The target is small ribosomal subunit protein bS6 from Lentisphaerota, a component of the bacterial ribosome. Its binding site is a face of beta strands and the loops around it, with a hydrophobic patch bordered by charged and aromatic side chains.

Target sequence: MKKYEAVFILDIRRTDDEGAAFCKEFSELIASLGGTLESTTPMGRRQFTYEIDKRKAGIYFDFVFELETAKVKDIKEKYKLDERILRNLIVIYDRPAATENAPVALNME

The starting design is a helical minibinder of 64 residues: SEYSPRELLFMEAKRLVQKIMVRNGLPADEALARRLVKKIMKHSDSYSLIVALLERAVERIAAQ

This is the structural model for those sequences.
Amino acid sequence: MKKYEAVFILDIRRTDDEGAAFCKEFSELIASLGGTLESTTPMGRRQFTYEIDKRKAGIYFDFVFELETAKVKDIKEKYKLDERILRNLIVIYDRPAATENAPVALNME
Amino acid sequence: SEYSPRELLFMEAKRLVQKIMVRNGLPADEALARRLVKKIMKHSDSYSLIVALLERAVERIAAQ
């Protein structure tokens, strides 16, 4: 089990509910893979500095979740051909290093 | 010297993170901004994704 962060950018032309269905599906996917969704943060509609697939804006979501590392590929595969998604990225959730002395491990006692 | 495109992206992202810090009530901290940008740019060179991750990282720090 590791903690991950995912950012998804949805196509505003293919999303008519502000991403509500997508967020529900993502939550269900994490649960079905035996994971735990810790947060969903709607970041709102944002204009791109550089166009993505001839779009000037997208709908952004940030998710934090726990999942077995072997299962992360299942998330990537699930959304590989999903036309609602302009971009996505999944990274290991690493506590922001406000100082070198505040690693994630200090919060695990 | 000229800076490479990736070096220019790094410098711009560093400046942007400091603006995001101030917007969230933190002091502009160049050393922290450099560490955050360096870490996140290892994962992508997509400006949209990098900025989103940086903004979330700063928001979490500000909430501590």

Each candidate makes one or two substitutions in the current lead, the best design so far, and these carry forward only if the candidate takes over. All structures and binding outcomes here are computed predictions, and none has been measured.

## Candidate 1: Arg60Glu

Q: Binder Arg60, on helix 3, forms salt bridges with target Glu5 and Asp62 and a hydrogen bond to Tyr93. What's the verdict on Arg60Glu?

A: Unfavourable, with far weaker predicted binding. No reliable bound arrangement emerges, probably because the substitution puts a negative charge beside two acidic target residues.

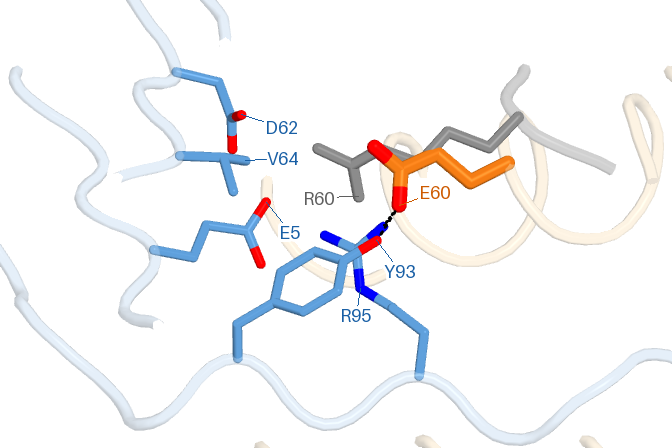
Arg60Glu, with the old side chain in gray, the new one in orange, and target residues including Glu5, Asp62 and Tyr93 in blue. The close-ups each come from a single predicted structure, whose polar contacts are dashed; a bond that most other predictions lack is treated as absent in the text.

## Candidate 2: Leu54Gly

Q: Binder Leu54, on helix 3, makes no consistent contact with the target. How would Leu54Gly change the interaction?

A: It is predicted to strengthen it greatly, and this becomes the current lead. Gly54 also stays off the target. Elsewhere, binder Arg35 gains a salt bridge with target Glu100, while binder Ala52 leaves target Val7. The effect looks indirect, perhaps a change in how the helices settle together.

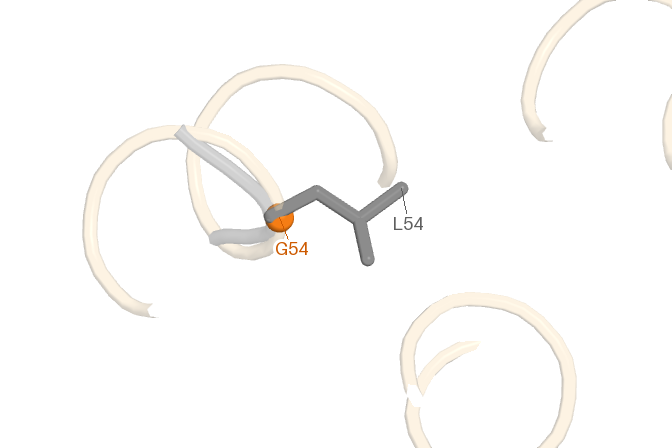
Leu54Gly, with no target residue close enough to draw.

## Candidate 3: Leu32Phe/Leu49Lys

Q: Binder Leu32, on helix 2, grazes target Ala97 and Glu100. Binder Leu49, on helix 3, nestles against target Val7, Ile9, Arg87, Asn88 and Leu89. True or false: Leu32Phe/Leu49Lys changes binding very little.

A: False; predicted binding deteriorates sharply. The binder cannot be placed with confidence. A lysine in a largely hydrophobic patch, beside an arginine, is the likelier culprit, though the substitutions are not separated.

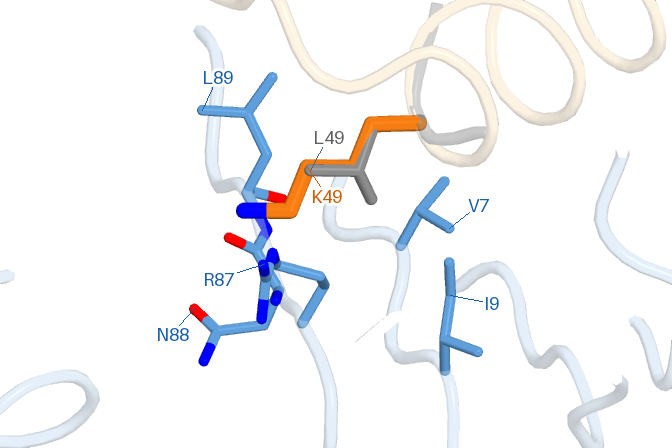
Leu49Lys laid onto the earlier design's pose, with target Val7, Ile9, Arg87, Asn88 and Leu89.

## Candidate 4: Glu12Ala/His43Ala

Q: Binder Glu12, on helix 1, hydrogen-bonds to target Tyr50, and binder His43, on helix 2, rests against target Leu89 and Val91. What's the verdict on Glu12Ala/His43Ala?

A: Unfavourable, with weaker modelled binding. Ala12 loses the hydrogen bond, and Ala43 reaches only Leu89. Binder Arg35 also loses its salt bridge, and binder Ile61 leaves target Pro96. Shortening either side chain could be responsible.

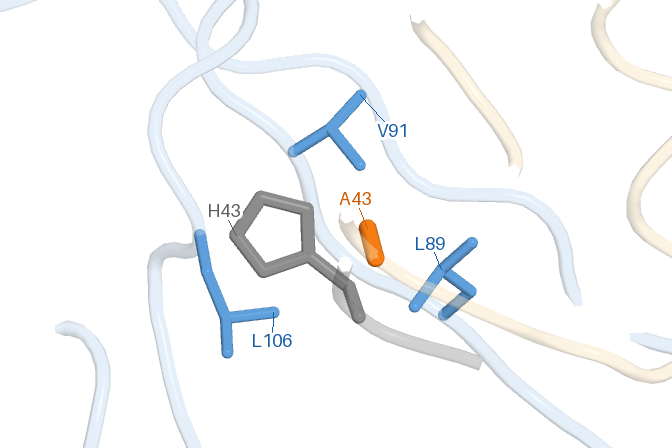
His43Ala with target Leu89, Val91 and Leu106.

## Candidate 5: Arg35Met

Q: Binder Arg35, on helix 2, lies against target Glu100 and pairs with its charge. How would Arg35Met change the interaction?

A: It is expected to weaken it. Met35 meets target Pro103, and helix 2 picks up target Leu106 and Met108, but the Glu100 salt bridge goes, as does one between binder Lys39 and target Asp94. The added hydrophobic contact apparently does not make up for removing a charge near this acidic stretch.

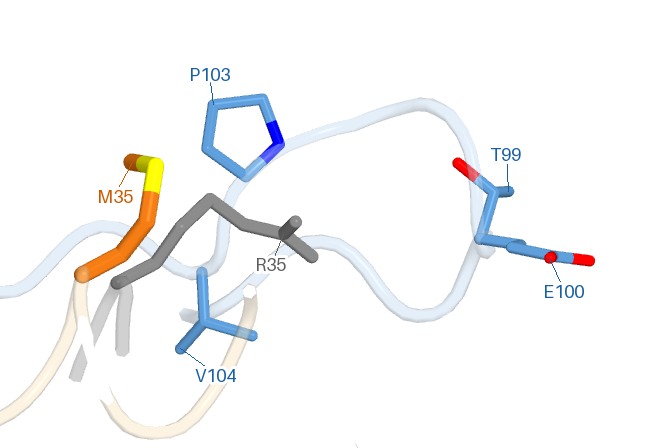
Arg35Met with target Thr99, Glu100, Pro103 and Val104.

## Candidate 6: Arg35Asn/Ser48Tyr

Q: Binder Arg35 pairs with target Glu100, and binder Ser48, on helix 3, hydrogen-bonds to target Tyr60. True or false: compared with the current lead, Arg35Asn/Ser48Tyr makes little difference.

A: False; computed binding is far weaker. Asn35 only brushes target Pro103. Tyr48 lies against target Phe48 and Ile52 and hydrogen-bonds to the backbone of Thr49 and Tyr50, while binder Tyr47 loses target Thr49. The missing charge and a crowded neighbour may both contribute.

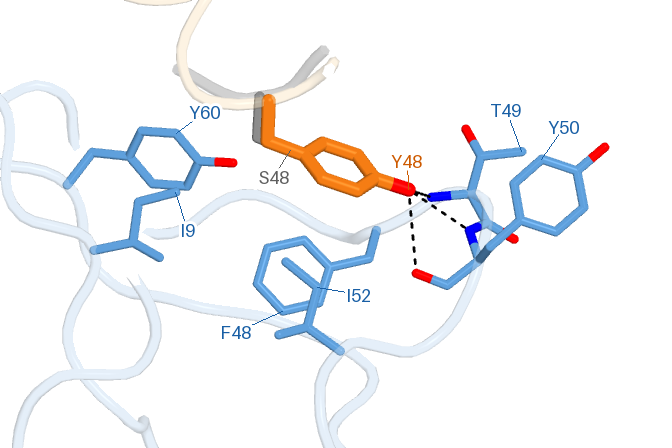
Ser48Tyr with target Phe48, Thr49, Tyr50, Ile52 and Tyr60.

## Candidate 7: Arg56Leu

Q: Binder Arg56, on helix 3, hydrogen-bonds to target Thr41, lies along Met43 and forms a salt bridge with Asp62. What's the verdict on Arg56Leu?

A: Strongly unfavourable, with much weaker predicted binding. No dependable complex is found. Leucine might mimic the greasy stem of arginine, but it lacks the charged, hydrogen-bonding tip that this spot seems to need.

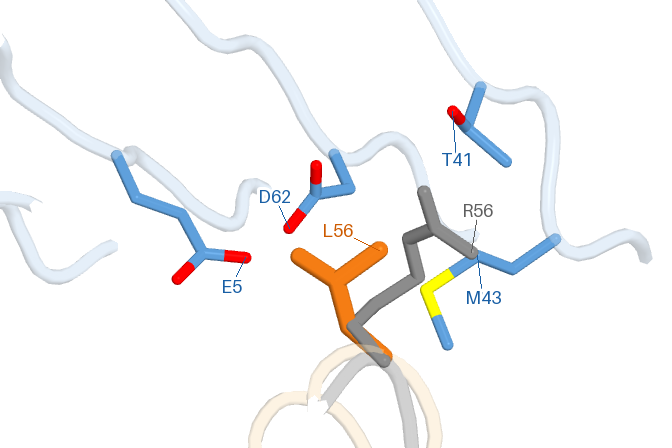
Arg56Leu laid onto the earlier design's pose, with target Glu5, Thr41, Met43 and Asp62.

## Candidate 8: Glu55Gln

Q: Binder Glu55, on helix 3, makes a salt bridge with target Arg46. How would Glu55Gln change the interaction?

A: It is predicted to weaken it greatly. Gln55 still hydrogen-bonds to Arg46, and binder Ser48 gains packing against target Tyr60. Since glutamine is nearly the same size and shape as glutamate, the negative charge is probably what matters.

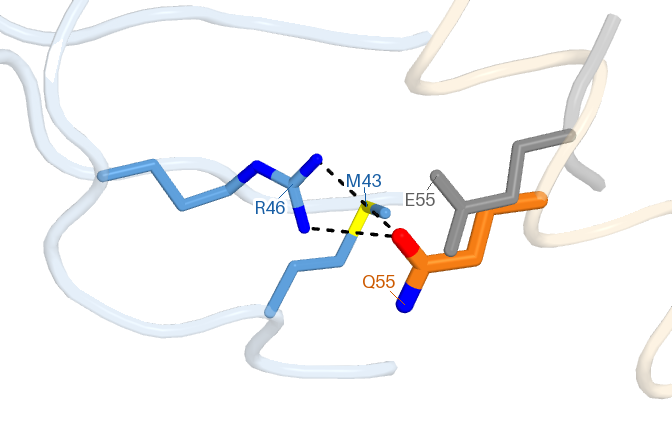
Glu55Gln with target Met43 and Arg46.

## Candidate 9: His43Tyr/Ser48Trp

Q: Binder His43 touches target Leu89 and Val91, and binder Ser48 hydrogen-bonds to target Tyr60. True or false: His43Tyr/Ser48Trp leaves binding much as it is.

A: False; modelled binding falls steeply. The binder's placement becomes uncertain. Both substitutions add bulk near the hydrophobic patch, and either ring may keep the helices from seating.

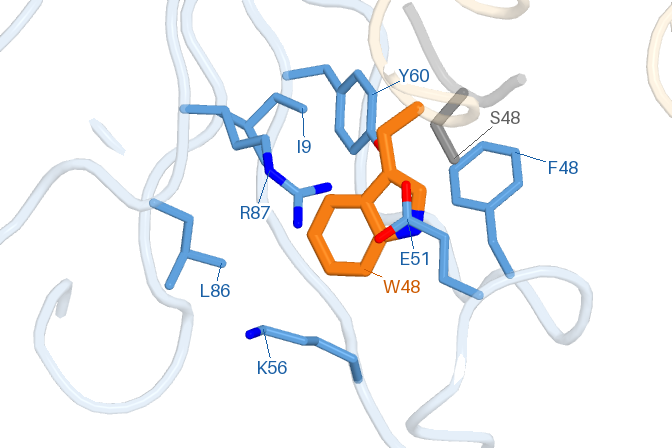
Ser48Trp with target residues including Ile9, Phe48, Tyr60 and Arg87.

## Candidate 10: Leu32Ile/Arg56Ala

Q: Binder Leu32 skims target Ala97 and Glu100, while binder Arg56 engages target Thr41, Met43 and Asp62. What's the verdict on Leu32Ile/Arg56Ala?

A: Unfavourable, with far weaker binding expected. There is no trustworthy bound structure. Losing the arginine is the likely cause, given the similar result with Arg56Leu alone, although Ile32 could contribute.

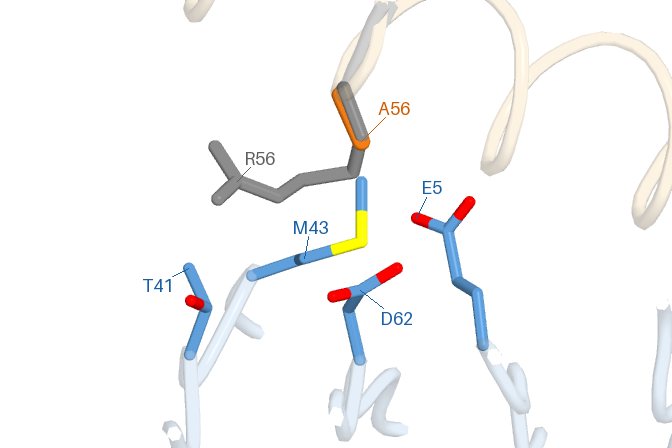
Arg56Ala laid onto the earlier design's pose, with target Glu5, Thr41, Met43 and Asp62.

## Candidate 11: Glu2Asn/Ala57Tyr

Q: Binder Glu2 sits in a loop with no regular target partner, and binder Ala57, on helix 3, just reaches target Pro96. How would Glu2Asn/Ala57Tyr change the interaction?

A: It is predicted to strengthen it, and both substitutions join Gly54 in the current lead. Tyr57 lies against target Asp94 and Pro96, Asn2 finds no partner, and binder Arg35 lets go of target Glu100. Aromatic rings pack well on proline, which makes tyrosine the plausible contributor, though it is not tested alone.

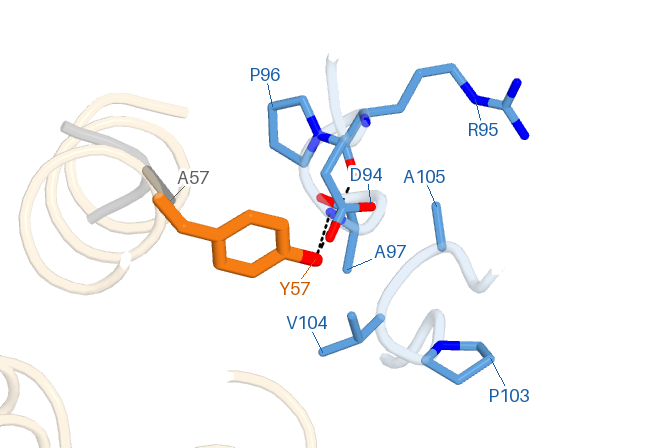
Ala57Tyr with target residues including Asp94, Arg95, Pro96 and Ala97.

## Candidate 12: Leu49Val

Q: Binder Leu49 covers target Val7, Ile9, Arg87, Asn88 and Leu89. True or false: compared with the current lead, Leu49Val changes binding very little.

A: False; computed binding deteriorates badly. No convincing placement remains. Valine is hydrophobic too, but it is shorter and less comfortable in a helix, so reach and shape appear to count here.

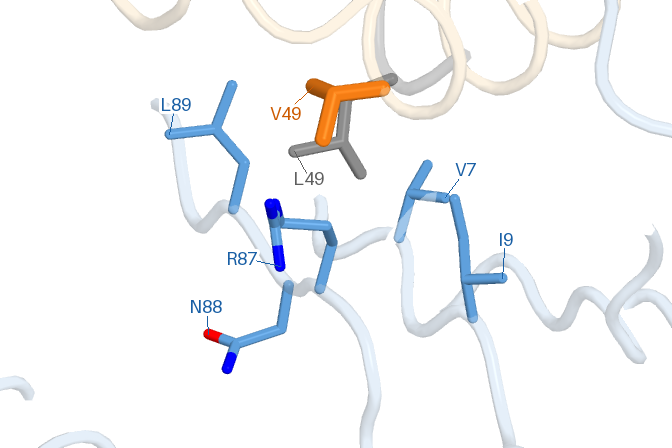
Leu49Val laid onto the earlier design's pose, with target Val7, Ile9, Arg87, Asn88 and Leu89.

## Candidate 13: Leu36Val/Ser48Met

Q: Binder Leu36, on helix 2, lightly touches target Asp94, and binder Ser48 hydrogen-bonds to target Tyr60. What's the verdict on Leu36Val/Ser48Met?

A: Unfavourable: predicted binding weakens. Val36 grazes target Leu106, and Met48 trades the hydrogen bond for packing against target Ile9, Phe48 and Arg87. Binder Glu12 loses its bond to target Tyr50. Extra bulk at binder position 48 may disturb the nearby fit, but Val36 could share the blame.

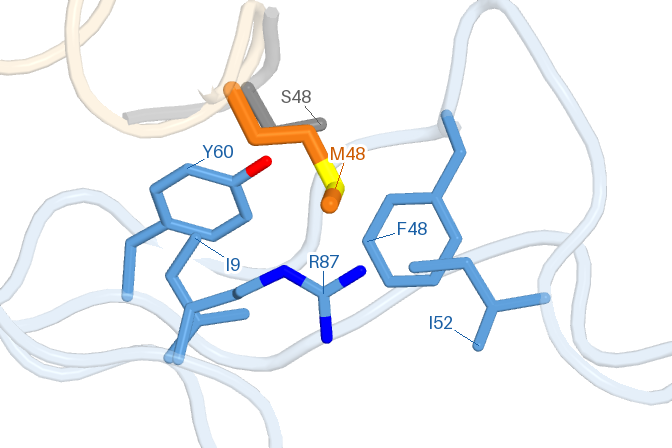
Ser48Met with target Ile9, Phe48, Ile52, Tyr60 and Arg87.

## Candidate 14: Leu36Tyr

Q: Binder Leu36 makes only glancing contact with target Asp94. How would Leu36Tyr change the interaction?

A: It likely wouldn't change it, according to the prediction, so the current lead stays. Tyr36 settles against Asp94, and binder Ile40 and Gln64 gain target Val91 and Pro96, respectively. However, binder Tyr57 leaves Pro96, and binder Arg60 loses its salt bridge with target Asp62. Gains and losses seem to cancel.

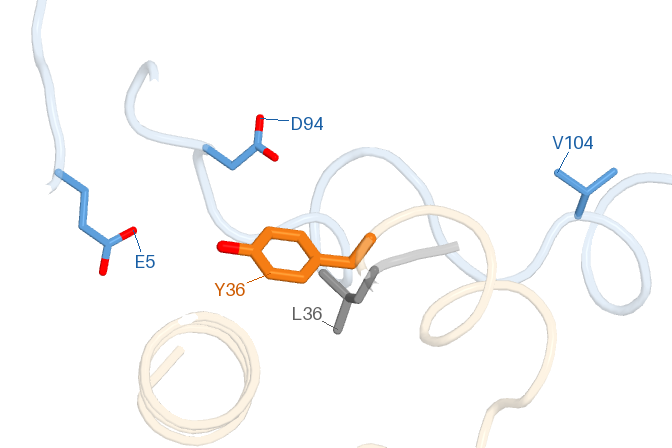
Leu36Tyr with target Glu5, Asp94 and Val104.

## Candidate 15: Ile40Phe/His43Val

Q: On helix 2, binder Ile40 brushes target Leu89, and binder His43 rests on target Leu89 and Val91. True or false: Ile40Phe/His43Val has little effect on binding.

A: False; modelled binding is much weaker. Phe40 scarcely reaches Val91, and Val43 keeps only Leu89. Binder Glu12 and Ser48 lose their hydrogen bonds, and binder Arg60 leaves target Pro96, suggesting that reshaping this face unsettles the wider interface.

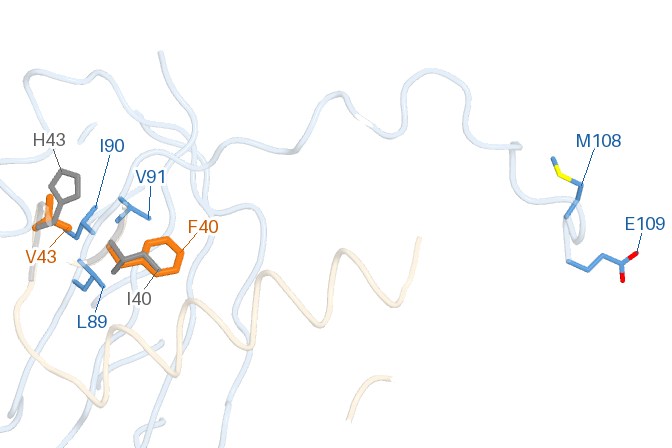
Ile40Phe/His43Val with target residues including Leu89, Ile90 and Val91.

## Candidate 16: Arg35Met

Q: In the current lead, which now carries Asn2 and Tyr57, binder Arg35 has no lasting target contact. What's the verdict on Arg35Met in this setting?

A: Unfavourable, with weaker computed binding. Met35 grazes target Pro96 and binder Leu36 gains contact there, while binder Arg60 loses it. Binder His43 and Leu53 both leave target Leu89. Methionine thus falls short even with no Glu100 salt bridge to break, so arginine may also help through longer-range attraction.

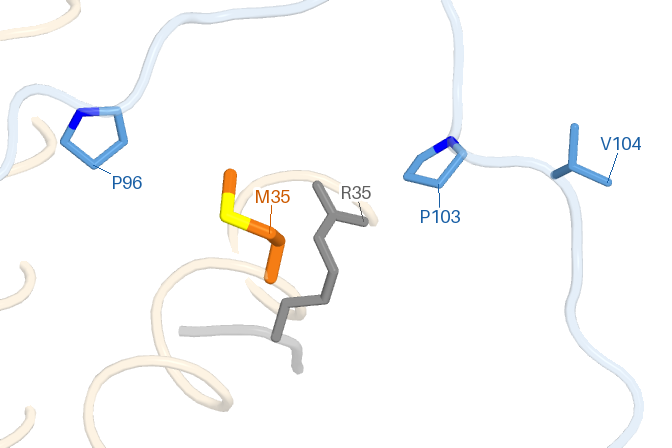
Arg35Met with target Pro96, Pro103 and Val104.

## Candidate 17: Arg35Ile/Lys39Tyr

Q: Binder Arg35 has no fixed partner, while Lys39, a turn along helix 2, forms a salt bridge with target Asp94. How would Arg35Ile/Lys39Tyr change the interaction?

A: It is expected to weaken it severely. The complex is too uncertain to read contacts from. Removing two positive charges beside an acidic loop is a plausible cause, though neither substitution can be singled out.

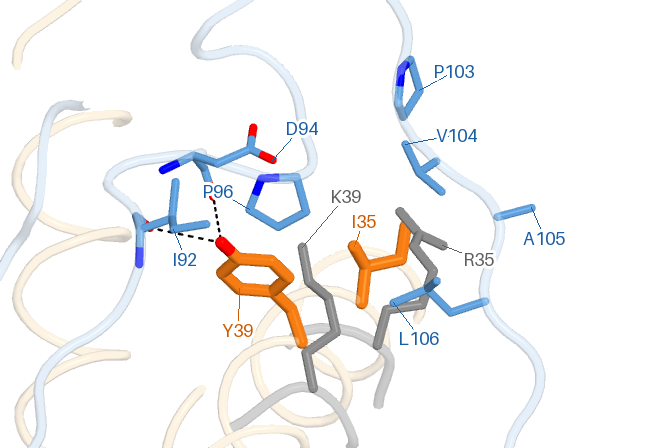
Arg35Ile/Lys39Tyr with target residues including Asp94, Pro96 and Pro103.

## Candidate 18: Ser48Ile/Leu49Met

Q: Binder Ser48 hydrogen-bonds to target Tyr60, and binder Leu49 fills the patch around target Val7, Ile9 and Leu89. True or false: Ser48Ile/Leu49Met changes binding very little.

A: False; predicted binding deteriorates. Met49 keeps leucine's partners and Ile48 meets target Ile9, Phe48, Ile52 and Arg87, but the binder shifts. It gains contacts along the target loop from Asp94 to Ala97, while binder Glu12, His43 and Ala52 lose target Tyr50, Leu89 and Met43, respectively. Accommodating the new pair seems to cost more than it returns.

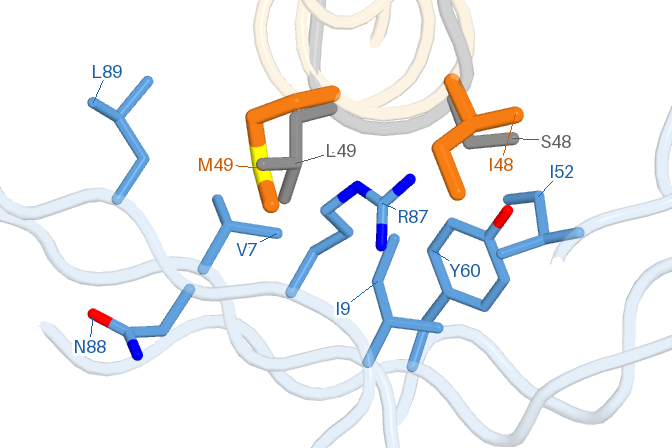
Ser48Ile/Leu49Met with target residues including Val7, Ile9, Tyr60, Arg87 and Leu89.

## Candidate 19: Phe10Leu/Ser44Thr

Q: Binder Phe10, on helix 1, has no persistent target contact, and binder Ser44, in the loop before helix 3, touches target Leu89. What's the verdict on Phe10Leu/Ser44Thr?

A: Favourable: predicted binding improves, and both substitutions enter the current lead. Leu10 stays off the target and Thr44 keeps Leu89. Binder Leu32 gains target Ala98, and binder Arg35 hydrogen-bonds to the backbone of target Ala97 and Ala98. Meanwhile, binder His43 and Leu53 leave Leu89, and binder Ser48 loses its bond to target Tyr60. These mixed changes do not clearly explain the gain.

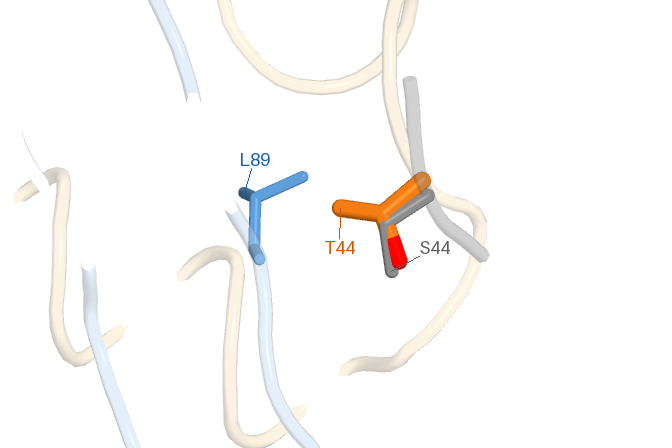
Ser44Thr with target Leu89.

## What the target wants

Candidate 19 is the best design overall, carrying Glu2Asn/Phe10Leu/Ser44Thr/Leu54Gly/Ala57Tyr. Its interface is modelled with confidence, and its predicted binding is far better than that of the starting design.

Final sequence: SNYSPRELLLMEAKRLVQKIMVRNGLPADEALARRLVKKIMKHTDSYSLIVALGERYVERIAAQ

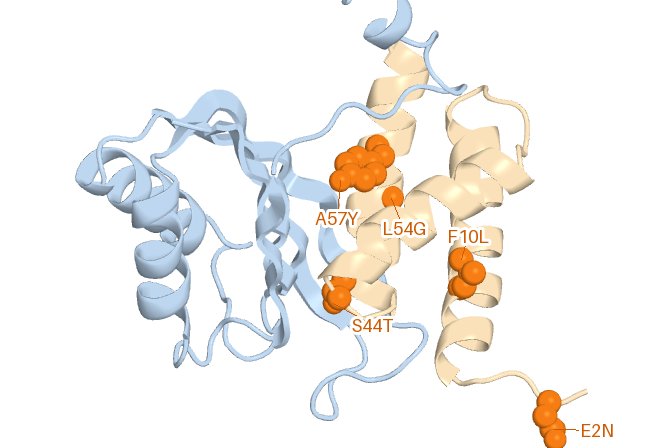
The whole final complex, with the target in pale blue, the binder in pale orange and the side chains that differ from the start as orange spheres.

The predictions favour an interface carried by binder helix 3. Position 49 suits leucine, which reaches into the patch around target Val7, Ile9 and Leu89, where the shorter valine fares poorly. Around it belong complementary charges: glutamate at 55 for target Arg46, arginine at 56 for target Thr41 and Asp62, and arginine at 60 for target Glu5.

At the edges, the favoured binder keeps positive Arg35 and Lys39 near the target's acidic loop, His43 against target Val91, and Glu12 bonded to target Tyr50. Binder Tyr57 on target Pro96 and binder Thr44 on target Leu89 belong to improved candidates, though each arrives with a second substitution. Away from the interface, glycine is strongly preferred to leucine at binder position 54.

The predictions argue against neutralizing or reversing the charges at binder positions 55, 56 and 60, shortening Leu49, or making position 35 hydrophobic. Every candidate that enlarges binder Ser48 or replaces His43 also does worse, although always with another change alongside. Several weaker candidates add contacts, so new packing is best judged by what it displaces.